The target is the signaling pathway modulator ZraP from Marinobacter.

Target sequence: MMENSMKLAKFIGSALVALTISAPAIAQQSPGGQPDQVGQLAQMVGLSEEQQTEIRGIIDDMQGEIGELRQDARSLQEDLQEQIKPDYDESAIRDNAAKLGDVTGEIAALSALMQAKVDAVFTQEQRDELDRRMKQMQQQMQQQRQMMQPQGQQ

Starting binder sequence: SPPNSPFGVLMKIFFAKPDAQQRIEELAALGDEGLSEAEAEELKELKEKNEILMKQMKEFEEMVEKQQQ

The predicted pose of the binder on its target:
């Protein structure tokens, strides 16, 4: 039995579960930065050199802004923690929380915009071709499994 | 593309791994003295998540390469 069909279905299910469990969002909005990640993507999808340069540029341009906002968010969180005391000032707490909300919202906006800009670099043909290849692999593995006696997928 | 398609999954992994790595680096830069108990637990969870994402990206790449022939 082709182990790749089980791996693909299990991989897609596992990846969706892992991706829905997010780390603390306030500090984690700067994707990119690993050597060759854009190159890996290019090999899998068939990106041109121009597409790779554009993706790297988008990530580089936005990484600095997101990083600065994450530092601001951490400072605001530290300030809020220090304001938790018996003689607290409710207005000061609410003001800091509002600023943290604004910074957190901007981080989320910039992260979504960066992802959308990178997504927009791909052609629809590139997206569809990857999906088609993976679907064909899954179907071939299912057909091979049906032609063989049950072999126990461990 | 639908978000659960193979391409959609690839893009989610592509953005998730460097996010986890950067957060790991930020927490490591605080050193033991600056790390709260909650942040220490977060660091452990992020390292485990990053290992899973790295493996998932490599497995995805291998599957795509087998289909490009």
């Amino acid at each position: 039995m082709m182990e790749n069909s089980m791996k693909l279905a299990k991989f897609i299910g596992s990846a969706l579960v892992a991706l829905t469990i997010s780390a603390p969002a306030i500090a984690q909005q700067s994707p990119g930065g690993q050597p060759d990640q854009v190159g890996q993507l290019a090999q899998m999808v068939g990106l041109s050199e121009e597409q790779q340069t554009e993706i790297r540029g988008i990530i580089d341009d936005m990484q600095g802004e997101i990083g600065e906002l994450r530092q601001d968010a951490r400072s605001l969180q530290e300030d809020l923690q220090e304001q938790i005391k018996p003689d607290y000032d409710e207005s000061a707490i609410r003001d800091n929380a509002a600023k943290l909300g604004d910074v957190t919202g901007e981080i989320a906006a910039l992260s979504a915009l960066m992802q959308a800009k990178v997504d927009a670099v791909f052609t629809q043909e590139q997206r569809d071709e990857l999906d088609r290849r993976m679907k064909q692999m899954q179907q071939q593995m299912q057909q091979q499994r049906q032609m063989m006696q049950p072999q126990g997928q461990q | 593309s639908p978000p659960n398609s193979p391409f959609g999954v690839l893009m989610k992994i592509f953005f998730a791994k460097p996010d986890a790595q950067q957060r790991i680096e930020e927490l490591a830069a605080l050193g033991d003295e600056g790390l709260s108990e909650a942040e220490a637990e977060e660091l452990k969870e992020l390292k485990e998540k990053n290992e899973i994402l790295m493996k998932q990206m490599k497995e995805f790449e291998e599957m795509v390469e087998k289909q490009q022939q």

All structures here are computer models, and each effect on binding is predicted from them, not measured.

## Mutant 1

Phe15→Tyr lowers predicted affinity. Phe15, in the binder's first helix, rests against the target's Gln115 and Val118. The mutant cannot be placed reliably, but the added hydroxyl may be hard to accommodate beside valine.

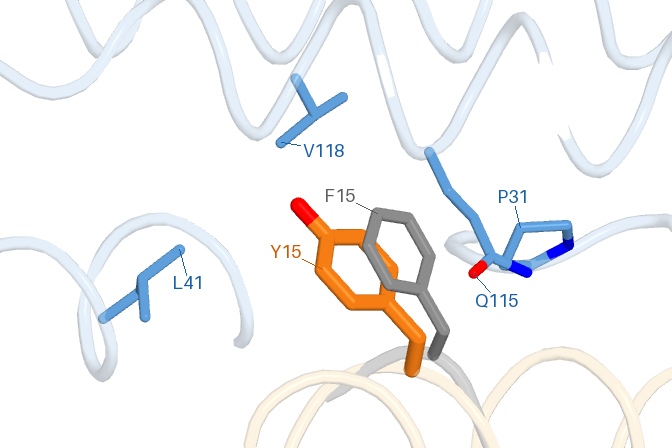
Phe15→Tyr on the parent pose near target Gln115 and Val118, with the old side chain gray, the new one orange and target residues blue. In every panel, a dashed line is a polar contact in that particular model; the text follows the consensus of the predictions, so the two can differ.

## Mutant 2

With Glu26→Lys, predicted affinity falls. This first-helix glutamate forms a salt bridge with the target's Arg70. The new pose is uncertain, though lysine presumably turns that attraction into repulsion.

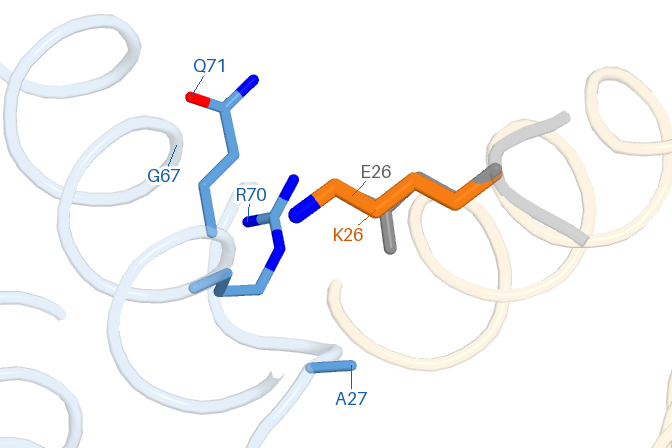
Glu26→Lys on the parent pose, with target Arg70 and Gln71.

## Mutant 3

Arg23→Asp brings a steep fall in predicted affinity. Arg23, also in the first helix, sits near the like-charged target Arg74, so an acid might seem welcome. The contacts do not explain the loss, and no dependable pose emerges. Aspartate's poor helix propensity could contribute.

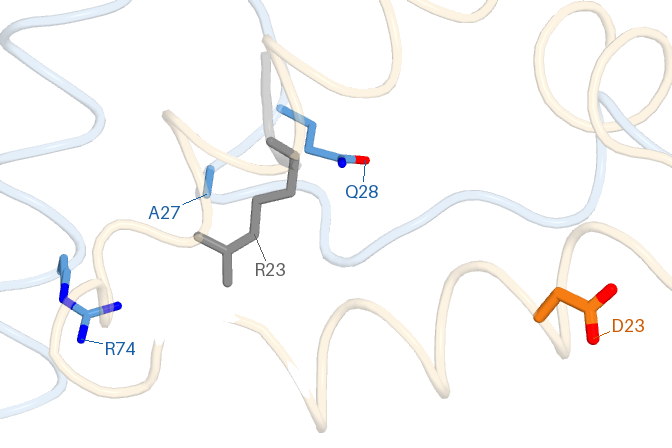
Arg23→Asp on the parent pose, with target Gln28 and Arg74.

## Mutant 4

Phe14→Ile reduces predicted affinity. The first-helix ring nestles among the target's Gln37, Val38, Leu41 and Ile59. The mutant's placement is unresolved, but a shorter, branched side chain probably cannot span this largely hydrophobic site.

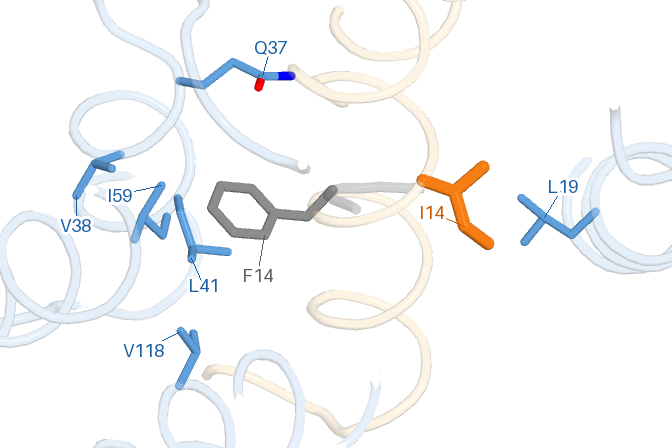
Phe14→Ile on the parent pose, with target Gln37, Val38, Leu41 and Ile59.

## Mutant 5

Predicted affinity drops with Phe7→Leu. Early in the first helix, Phe7 lies against the target's Phe122, Arg127 and Leu130, and its backbone hydrogen-bonds to Asp131. Leucine yields no trustworthy pose; it stays hydrophobic but likely offers too little surface.

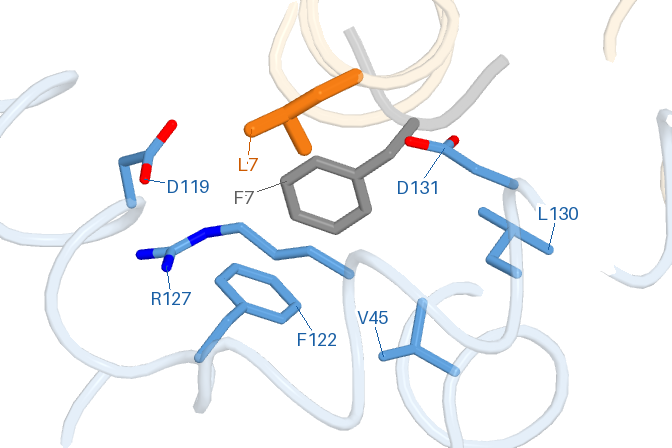
Phe7→Leu on the parent pose, with target Phe122, Arg127, Leu130 and Asp131.

## Mutant 6

Met57→Pro sends predicted affinity sharply down. Met57, in the binder's second helix, touches the target's Met44. The resulting complex is poorly defined. Proline lacks both methionine's reach and a backbone NH, so it may disrupt the helix as well as the contact.

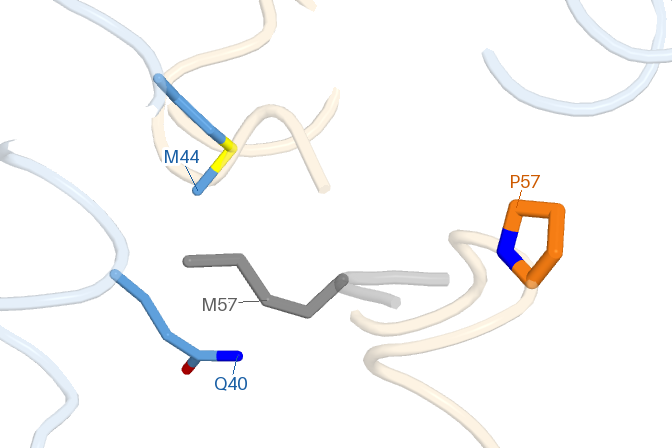
Met57→Pro on the parent pose, with target Gln40 and Met44.

## Mutant 7

For Asn4→Tyr, the fall in predicted affinity is large. Asn4 lies in the binder's opening loop and only grazes the target's Leu16, too little to explain this. With no reliable mutant structure, one can only suspect that the ring crowds the interface or that asparagine helps start the helix.

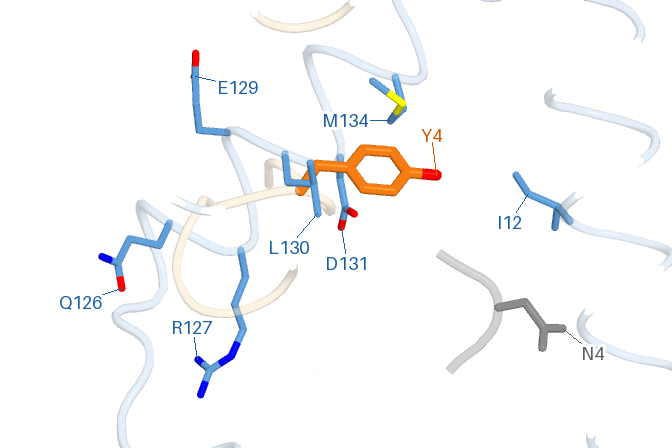
Asn4→Tyr on the parent pose, with target Arg127, Leu130, Asp131 and Met134.

## Mutant 8

Glu61→Asp cuts predicted affinity severely. From the second helix, Glu61 hydrogen-bonds to the target's Gln40 and leans against Met44. The mutant's pose is in doubt, but aspartate keeps the charge, which points to shorter reach or a less stable helix. The starting design remains the parent sequence.

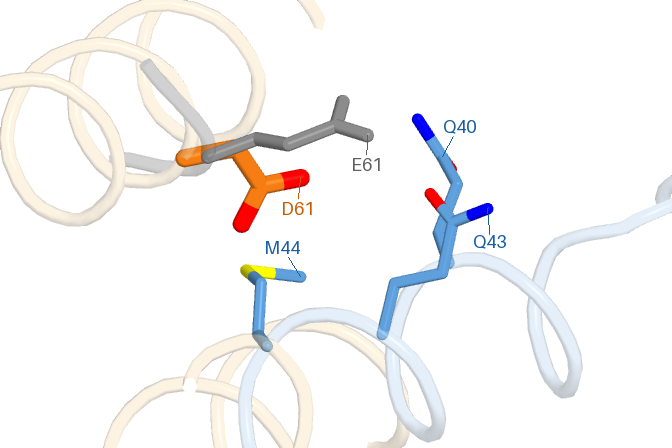
Glu61→Asp on the parent pose, with target Gln40, Gln43 and Met44.

## Mutant 9

Phe7→Trp raises predicted affinity. The pose shifts, and tryptophan retains the contacts with the target's Phe122, Arg127 and Leu130 and the backbone hydrogen bond to Asp131, while also reaching Val45. Taken with the leucine result, this suggests a site that rewards a broad aromatic surface. Trp7 enters the parent sequence.

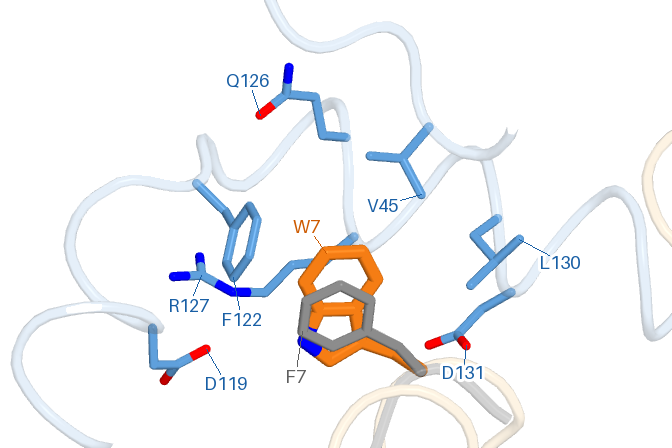
Phe7→Trp with target Val45, Phe122, Arg127, Leu130 and Asp131.

## Mutant 10

With Pro18→Ala, predicted affinity rises substantially. In the parent sequence, this first-helix proline touches the target's Gln37, and its backbone hydrogen-bonds to Gln63. Alanine instead meets the target's Pro24 as the binder repositions. Binder Gln22 now hydrogen-bonds to Gln63, and binder Glu61 gains packing against target Gln40. Removing proline may let the helix settle into a better fit. Ala18 is carried forward alongside Trp7.

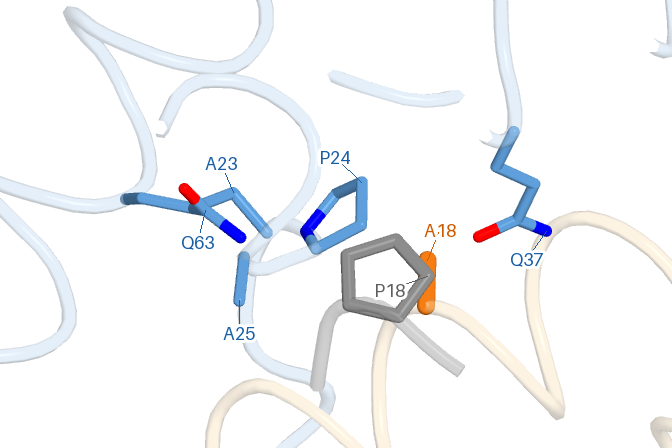
Pro18→Ala with target Pro24, Gln37 and Gln63.

## Mutant 11

Leu30→Met leaves predicted affinity about the same. Either side chain lies against the target's Arg74 from the first helix, probably serving equally as a nonpolar surface. The pose moves, and the binder loses the Gln22 hydrogen bond and Glu61 packing just gained, so those alone are unlikely to explain the benefit of Ala18. Leu30 stays.

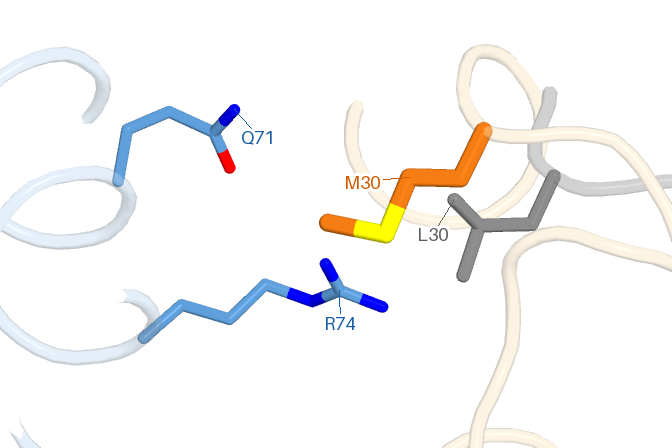
Leu30→Met with target Gln71 and Arg74.

## Mutant 12

Arg23→Gln makes little difference to predicted affinity. In the current parent sequence, Arg23 only brushes the target's Arg70, whereas glutamine sits against it. Elsewhere, binder Glu39 approaches the like-charged target Glu78, and hydrogen bonds are lost from binder Gln22 to target Gln63 and from the binder's Gly34 backbone to target Arg74. These changes may cancel out. Positive charge seems dispensable here, although aspartate was tried on a different parent. Arg23 is retained.

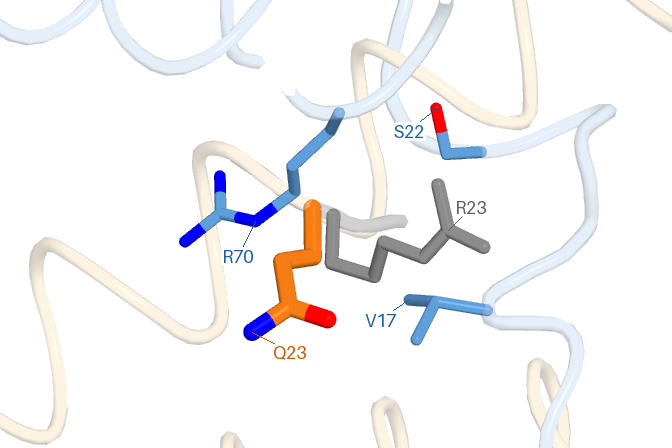
Arg23→Gln with target Val17, Ser22 and Arg70.

## Mutant 13

Predicted affinity holds steady with Lys49→Glu. Neither residue makes lasting contact with the target from this second-helix position, which probably explains why reversing the charge is tolerated. The mutation is not kept.

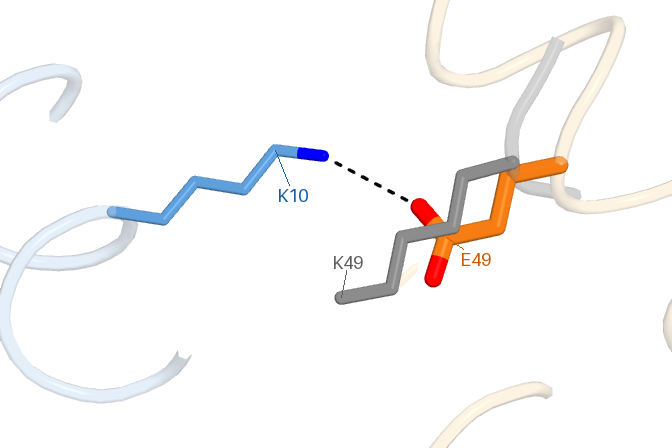
Lys49→Glu with target Lys10.

## Mutant 14

Gln67→Phe has no clear effect on predicted affinity. Near the end of the second helix, Gln67 contacts the target's Arg133, Gln136 and Met137 and hydrogen-bonds to Gln140. Phenylalanine touches only Met137 and Gln140, while binder Lys66 loses contact with Met137 and binder Glu61 loses its packing against target Gln40. Burying the ring may offset these losses. Gln67 remains.

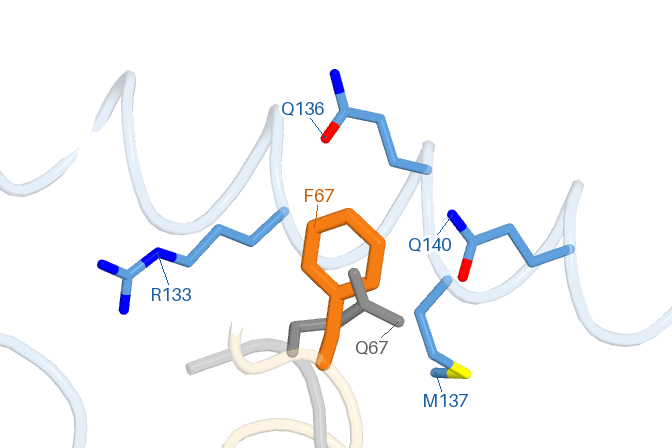
Gln67→Phe with target Arg133, Gln136, Met137 and Gln140.

## Mutant 15

After Gln21→Asn, predicted affinity is essentially unchanged. The pose shifts, and this first-helix position trades a glancing contact with the target's Ala25 for one with Gln37. Neither amide appears to contribute much, and the parent sequence stands.

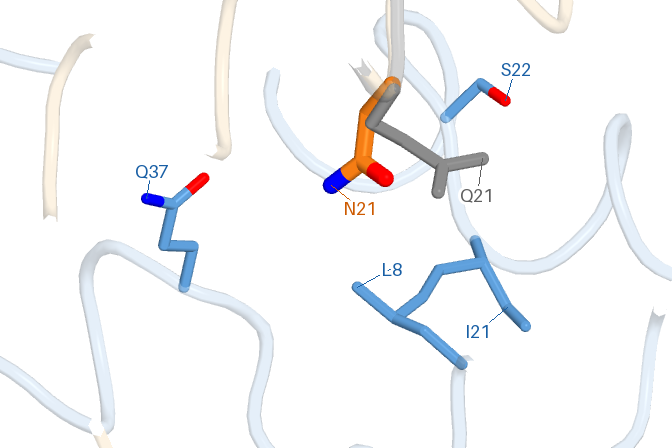
Gln21→Asn with the old binder laid onto the new pose, showing target Ile21, Ser22 and Gln37.

## Mutant 16

Ala38→Gly leaves predicted affinity level. This second-helix position has no persistent target contact in either form, and any added flexibility seems to matter little. Ala38 is kept.

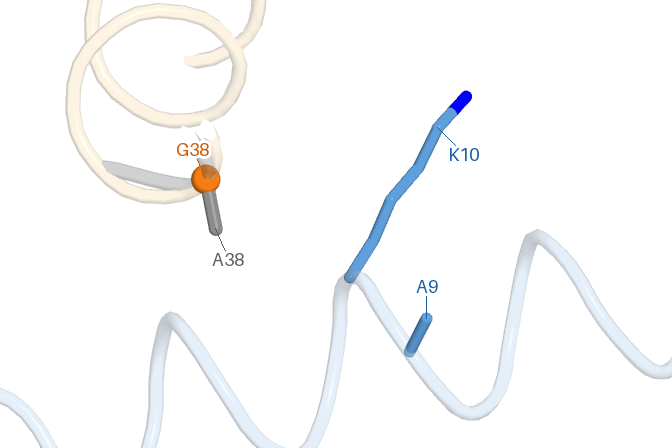
Ala38→Gly with target Ala9 and Lys10.

## What the target wants

The best design is mutant 10, carrying Phe7→Trp + Pro18→Ala. Its predicted affinity is far above that of the starting design, and its interface is modelled with confidence.

Final binder sequence: SPPNSPWGVLMKIFFAKADAQQRIEELAALGDEGLSEAEAEELKELKEKNEILMKQMKEFEEMVEKQQQ

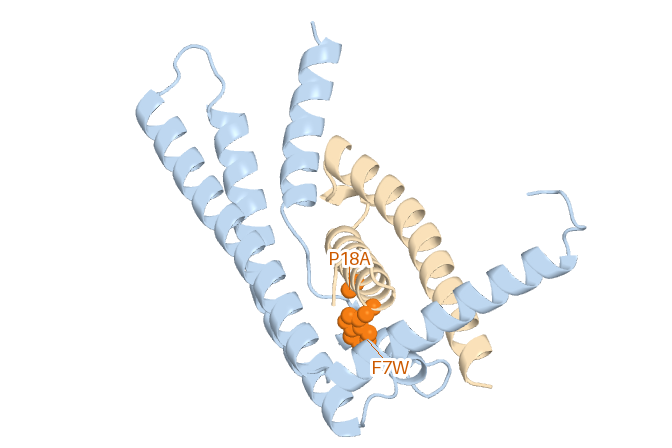
The final complex, with the target pale blue, the binder pale orange and the side chains of Phe7→Trp + Pro18→Ala as orange spheres.

The predictions favor an aromatic face on the binder's first helix: tryptophan at 7 against target Val45, Phe122, Arg127 and Leu130, phenylalanine at 14 by Val38, Leu41 and Ile59, and phenylalanine at 15 by Val118. Binder Leu10 and Met11, both untested, complete this face. Further along, alanine is preferred to proline at 18, and glutamate to lysine at 26, opposite the target's Arg70. Binder Asp19 and Glu39, also untested, form salt bridges with target Arg70 and Arg74 respectively.

On the second helix, the predictions favor keeping the long side chains of Met57 and Glu61 against target Gln40 and Met44, with the untested Phe60, Met63 and Val64 covering the target's Leu130, Met134 and Met137. Binder positions 21, 30, 38, 49 and 67 tolerate the substitutions tried, as 23 tolerates glutamine, without predicted gain. The changes to avoid are smaller aliphatic residues at 7 or 14, tyrosine at 4 or 15, aspartate at 23 or 61, positive charge at 26 and proline at 57.